Target, peptidase inhibitor I78 from Erythrobacteraceae (possibly a single domain of it): MRIPILTSLALPLAACAGNAEPAETPADRMRQLTGGMCDADAVQNYLGRQANDEIGEEIVEKSGATILRWGPPYSNWTMDYRSNRVNVRYDAAMTITEITCG

Starting design, a 66-residue minibinder: NNDDYKYAFFADAYAKNGVIARVLAYADDEDEAREVIRLLLGLVAKDDGLDVEDVDFRIISHKRLN

Backbone model:
Amino acid sequence: MRIPILTSLALPLAACAGNAEPAETPADRMRQLTGGMCDADAVQNYLGRQANDEIGEEIVEKSGATILRWGPPYSNWTMDYRSNRVNVRYDAAMTITEITCG
Amino acid sequence: NNDDYKYAFFADAYAKNGVIARVLAYADDEDEAREVIRLLLGLVAKDDGLDVEDVDFRIISHKRLN
């Protein structure tokens, strides 16, 4: 009768990955930031309000965007589209006149 | 998208003529927020036809997320 002695637990402790999640690459982070879904309908109640810092914070957050682009009077934007951008136009009285995504 | 982060940071992006954009960065601390904001500044500069070196930012406020 042979007694096999197999006590080899040489399985390395896979180094306990000290990180619960892998580090995001810059490209992954950029996709996350530009993949957002701006919802202009969620912020139409800001039409007629003054274009100021507090209102700008509320609009960018509540729209789900990560960029708020200001549109002062008589300025033009390019016709490009970004799904993570909310566009806020105001007139010479600083009154918000248009809020769109793109 | 933002459920994994501790804070929302709000920053002004500005150029020579003043503030051109507001950016929102979700991050676990201010150093991470600055990295996110710099990525967003690249887009802001491109959209305004500026070199990224001509756009700067200032963190205005932050709030804790749930």
């Amino acid at each position: 009768m042979r007694i096999p002695i197999l006590t080899s637990l040489a399985l390395p402790l896979a180094a306990c990955a000290g990180n619960a999640e892998p580090a995001e690459t810059p490209a992954d982070r950029m996709r996350q930031l530009t993949g957002g879904m701006c919802d202009a309908d969620a912020v139409q109640n800001y039409l007629g309000r003054q274009a100021n810092d507090e209102i700008g914070e509320e609009i960018v957050e509540k729209s789900g965007a990560t960029i708020l682009r200001w549109g002062p009077p008589y300025s033009n934007w390019t016709m490009d589209y970004r799904s993570n951008r909310v566009n806020v136009r105001y007139d010479a009285a600083m009154t918000i006149t248009e809020i769109t995504c793109g | 998208n933002n459920d994994d982060y501790k804070y929302a940071f709000f920053a002004d992006a500005y150029a020579k003529n003043g503030v051109i954009a507001r950016v929102l960065a979700y991050a676990d601390d201010e150093d991470e927020a600055r990295e996110v904001i710099r990525l967003l500044l690249g887009l802001v500069a491109k959209d305004d036809g500026l070199d990224v070196e001509d756009v700067d930012f200032r963190i205005i406020s932050h709030k804790r997320l749930n």

The site centers on a target strand running from Ile67 to Trp70. The binder's second strand pairs with it, making backbone hydrogen bonds to target Thr66, Leu68 and Trp70. On one side, the binder's sheet faces a target helix bearing Asp53, Glu57, Val60 and Glu61. On the other, the binder's helix lies against target Arg29, Met30, Leu33 and Ile67 and reaches Arg82 and Arg85.

All structures and binding outcomes here are computed predictions, not laboratory measurements. Each round makes a change to the template, the best design so far, and is judged against it.

Round 1 is Ala21Gln, in the binder's second strand, where the alanine only grazes target Leu68 and Trp70. Introduced into this binder, the change is a large setback for predicted binding. The glutamine rests against target Ile67, but binder Phe10, Leu39 and Leu40 each lose some packing. A long polar side chain probably crowds this spot and shifts the surrounding interface.

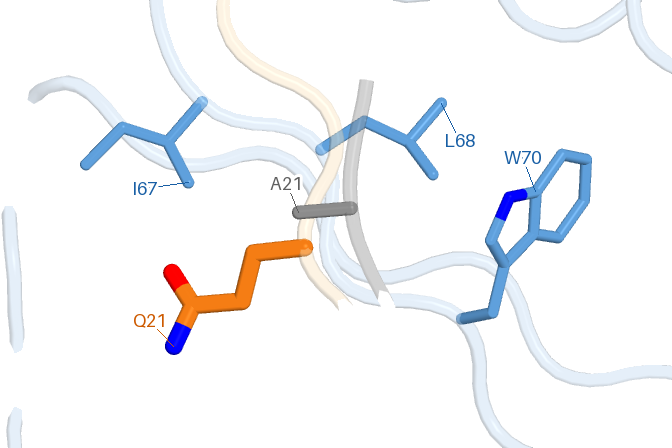
Ala21Gln near target Ile67, Leu68 and Trp70, with the old side chain in gray, the new one in orange and target residues in blue. These views use one predicted model apiece and draw its polar contacts as dashes; a bond that most other predictions lack is treated as absent in the text.

Round 2 is Leu39Tyr, in the binder's helix, where the leucine sits against target Arg29, Met30 and Leu33. The variant is predicted to bind the target better and becomes the template. The tyrosine lies on target Met30 and Thr34, and binder Asp4 gains hydrogen bonds to target Arg29 and Gln32, although binder Leu40 and Leu43 give up some packing. The broad ring may cover this stretch of target helix better, with the Asp4 contacts possibly adding to the gain.

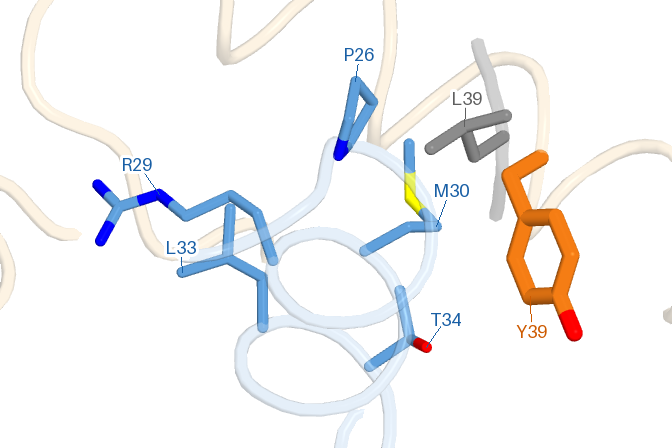
Leu39Tyr with target Arg29, Met30, Leu33 and Thr34.

Round 3 is Arg22Thr, in the second strand. The arginine forms salt bridges with target Asp53 and Glu57, and its backbone pairs with Leu68. It would seem that the change leaves modelled affinity higher, and it joins Leu39Tyr in the template. The threonine keeps the backbone pairing and hydrogen-bonds to target Trp70, while binder Ile60 settles against target Asp53 and Glu57. A short, branched residue suits a strand and probably lets the surfaces approach closely enough to outweigh the lost salt bridges.

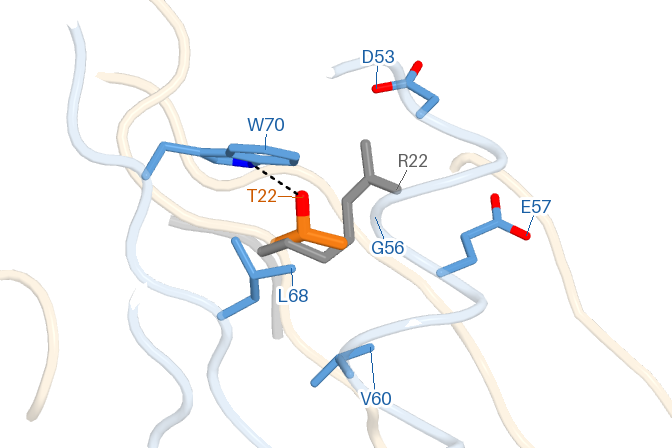
Arg22Thr with target Asp53, Glu57, Leu68 and Trp70.

Round 4 is Asp12Pro, in the first strand, where the aspartate lies near the like charge of target Asp53. The predicted effect on binding is essentially null, so the template stays. The proline hardly reaches Asp53, and binder Tyr26 picks up contact with target Thr66. Either the repulsion costs little, or proline's poor fit to a strand cancels the relief.

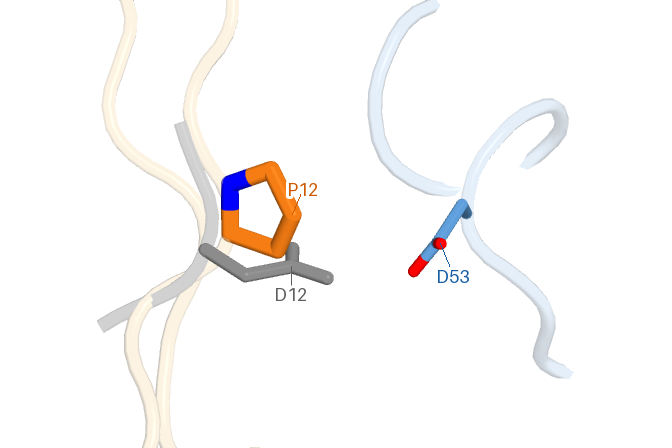
Asp12Pro beside target Asp53.

Round 5 is Ile20Asn, at a second-strand residue that meets the target through a backbone hydrogen bond to Trp70. Predicted affinity, with the template as reference, decreases sharply. The backbone bond survives and binder Val19 gains contact with target Arg69, but binder Asp4 lets go of target Arg29 and Gln32. The local contacts do not explain the drop. A hydrophobic side chain here may support the binder's own sheet.

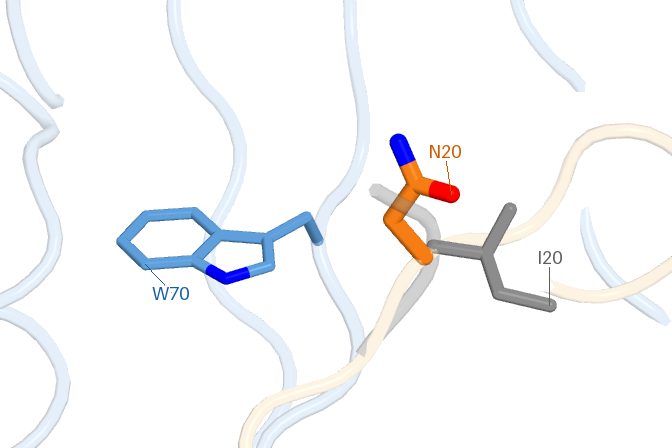
Ile20Asn near target Trp70.

Round 6 is Leu43Trp, in the helix, where the leucine touches target Ile67 and Arg82. The change is neutral for computed binding and is not kept. The tryptophan holds both contacts and extends to target Asn84. There appears to be room for a large ring, but little to gain from filling it.

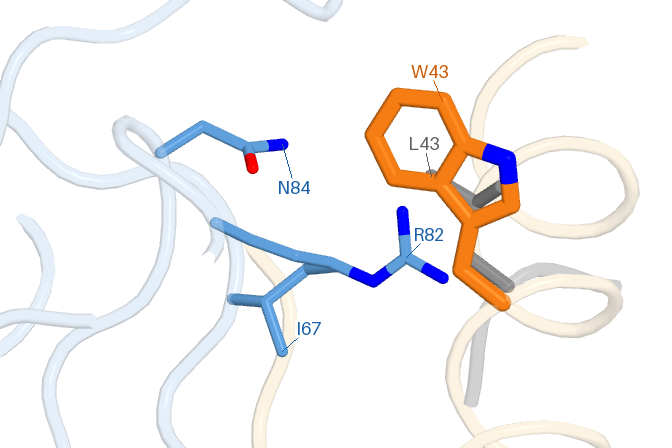
Leu43Trp with target Ile67, Arg82 and Asn84.

Round 7 is Phe10Tyr, in the first strand, whose ring lies across target Glu57, Val60 and Glu61. The variant is expected to bind about as well, and the template is unchanged. The tyrosine still covers Glu57 and Val60 and now hydrogen-bonds to Glu61. That bond may merely replace ones the two groups would make with water.

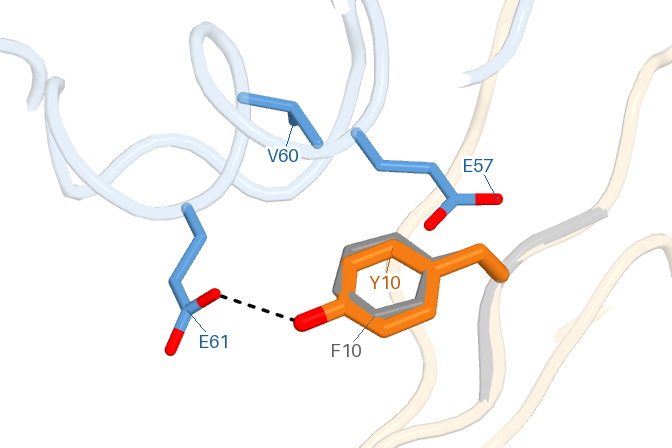
Phe10Tyr with target Glu57, Val60 and Glu61.

Round 8 is Ala21Pro, returning to the alanine that brushes target Leu68 and Trp70. It would seem that this leaves predicted affinity far lower. Binder Ile20 and Thr22 both lose their hydrogen bonds to target Trp70, and binder Leu43 comes off target Ile67. Proline lacks a backbone NH and probably distorts the paired strand. Taken with the glutamine result, this suggests the position needs a small residue that leaves the backbone regular.

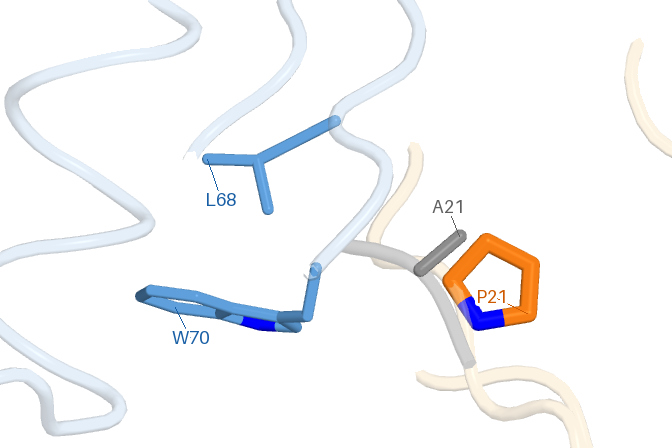
Ala21Pro near target Leu68 and Trp70.

Round 9 is Ile20Leu, again at the residue whose backbone pairs with target Trp70. No clear effect on binding is predicted, and isoleucine stays. The backbone bond remains. Since leucine is tolerated and asparagine is not, hydrophobic character seems to matter more here than exact shape.

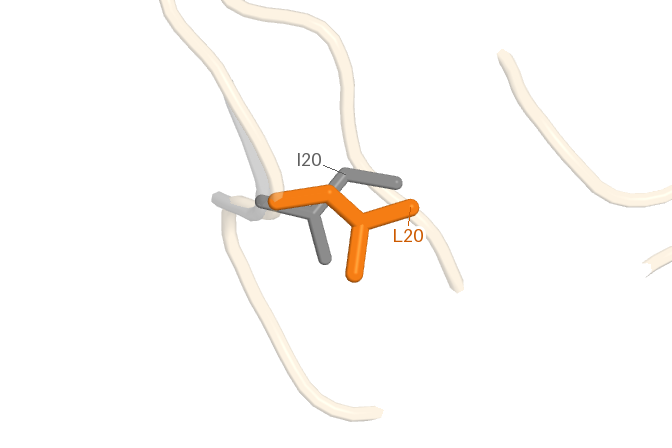
Ile20Leu, with no target residue close enough to be drawn.

Round 10 is Leu40Glu, in the helix, where the leucine nestles against target Thr34 and Ile67. Modelled affinity falls steeply relative to the template. The glutamate hydrogen-bonds to target Thr34 and Asn84 and forms a salt bridge with Arg82, but it leaves Ile67, and binder Asp4 loses its target contacts. The new polar bonds probably cannot repay the cost of partly burying a charge and losing hydrophobic packing.

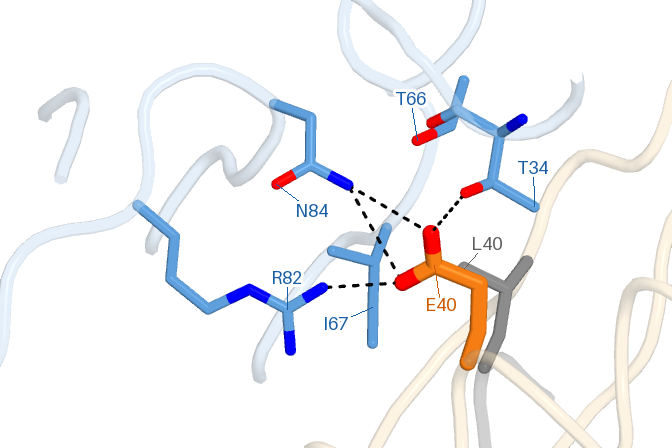
Leu40Glu with target Thr34, Ile67, Arg82 and Asn84.

Round 11 is Ile60Leu, in the third strand, where the isoleucine leans on target Asp53 and Glu57. Introduced into the template, it is neutral for predicted binding and is set aside. The leucine touches the same residues, so either shape appears to serve.

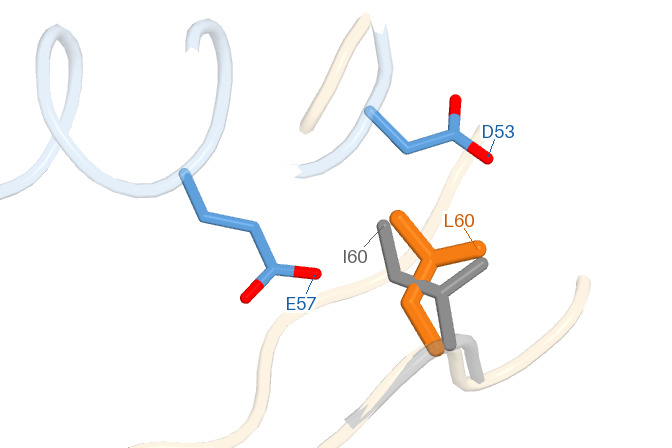
Ile60Leu with target Asp53 and Glu57.

Round 12 is Leu40Ser, again replacing the leucine against target Thr34 and Ile67. The variant is predicted to bind worse, though the loss is smaller than with glutamate. The serine still reaches Ile67 but not Thr34, and the binder's Asp4 contacts disappear again. Serine likely underfills the space, and both substitutions point to a need for hydrophobic bulk.

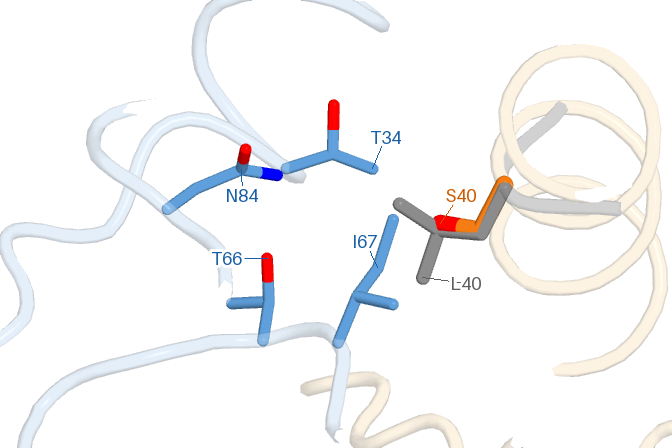
Leu40Ser with target Thr34, Thr66, Ile67 and Asn84.

Round 13 is Asn17Tyr, at a binder loop residue with no lasting target contact. It would seem that computed affinity stays about where it was, and so the template stands. The tyrosine finds no stable partner either, presumably because it lies too far from the target.

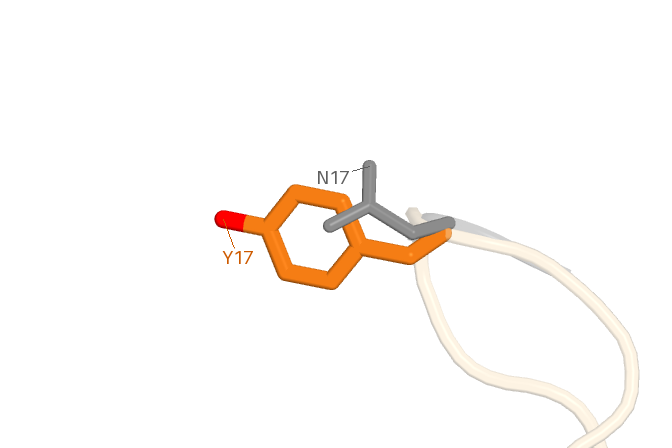
Asn17Tyr, with no target residue near enough to show.

Round 14 is Leu24Phe, in the second strand. The leucine fits against target Val60, Glu61 and Thr66, and its backbone pairs with Thr66. The predicted effect on binding is strongly unfavorable. The phenylalanine keeps all these contacts, yet binder Asp4 loses its hold on the target. The local contacts leave the drop unexplained, though a rigid ring may be too bulky here and tilt the binder.

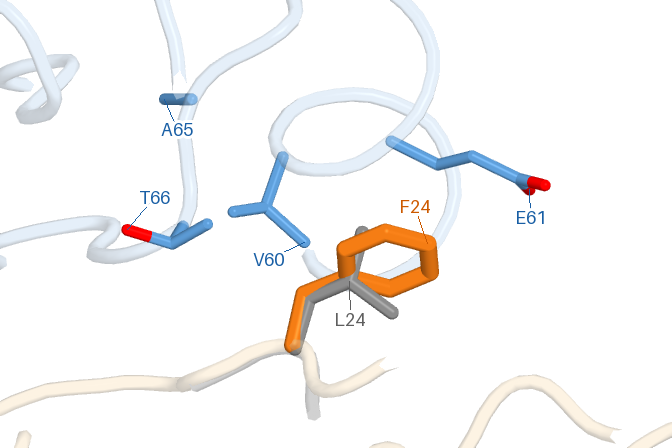
Leu24Phe with target Val60, Glu61, Ala65 and Thr66.

Round 15 is Thr22Tyr, replacing the threonine that hydrogen-bonds to target Trp70 and pairs with Leu68 through its backbone. Expected affinity decreases compared with the template. The ring lies against target Gly56, Glu57, Val60 and Leu68 and the backbone pairing holds, but the Trp70 bond is gone and binder Ile60 comes off target Glu57. Like arginine, tyrosine may be large enough to hold the surfaces apart.

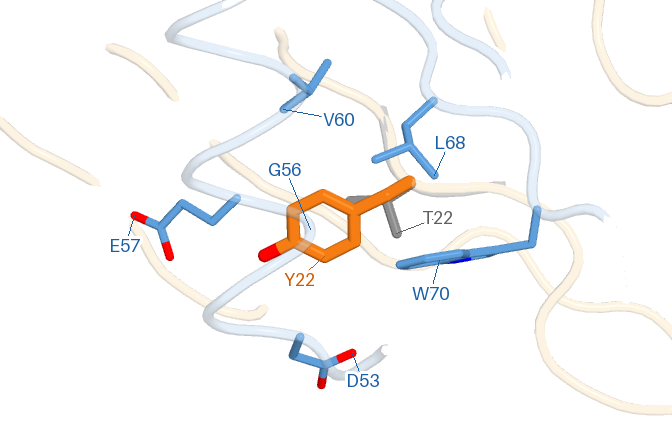
Thr22Tyr with target Gly56, Glu57, Val60, Leu68 and Trp70.

Round 16 is Leu65Phe, in the binder's C-terminal loop, where the leucine just skims target Glu61. The change is neutral for predicted binding and is not adopted. The phenylalanine is similarly peripheral, and a new hydrogen bond between binder Asp47 and target Thr78, involving the backbone, brings no evident benefit.

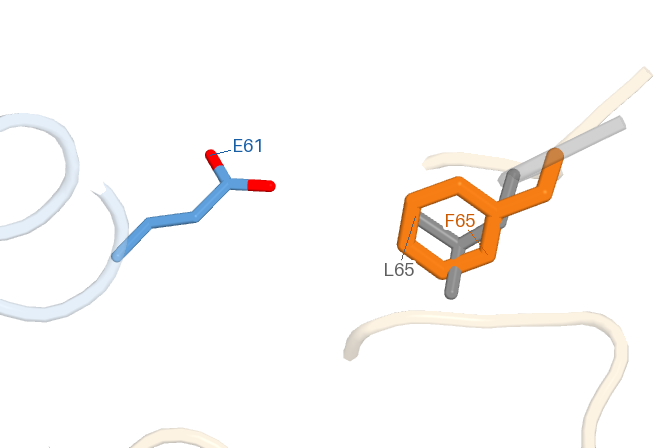
Leu65Phe near target Glu61.

The best design overall is Arg22Thr + Leu39Tyr. It is predicted to bind far better than the starting design, and its interface is modelled with confidence.

Final design: NNDDYKYAFFADAYAKNGVIATVLAYADDEDEAREVIRYLLGLVAKDDGLDVEDVDFRIISHKRLN

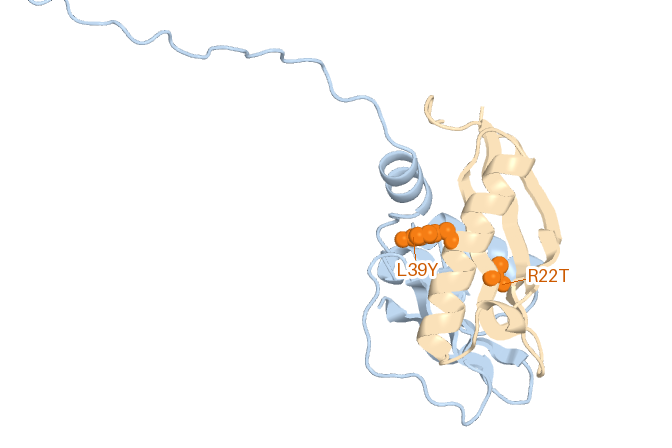
The final complex, with the target in pale blue, the binder in pale orange and the side chains that differ from the start as orange spheres.

For this target, the predictions favor an undistorted binder strand, from position 20 to 24, paired with target Thr66, Leu68 and Trp70. Along it they favor isoleucine or leucine at 20, a small residue such as alanine at 21, a compact hydrogen-bonding threonine at 22, and leucine over phenylalanine at 24. In the binder's helix they favor tyrosine at 39, against target Met30 and Thr34, and a hydrophobic leucine at 40, against Thr34 and Ile67.

Binder positions 10, 43 and 60 accept the aromatic or aliphatic alternatives tried, while the changes at 12, 17 and 65 matter little. Binder Asp4's contacts with target Arg29 and Gln32 vanish in several designs predicted to be weaker, so they may mark a well-seated binder, though no change tests them directly. The choices to avoid are proline or glutamine at 21, polar residues at 20 and 40, and bulky ones at 22 and 24, even when they offer extra contacts or a salt bridge.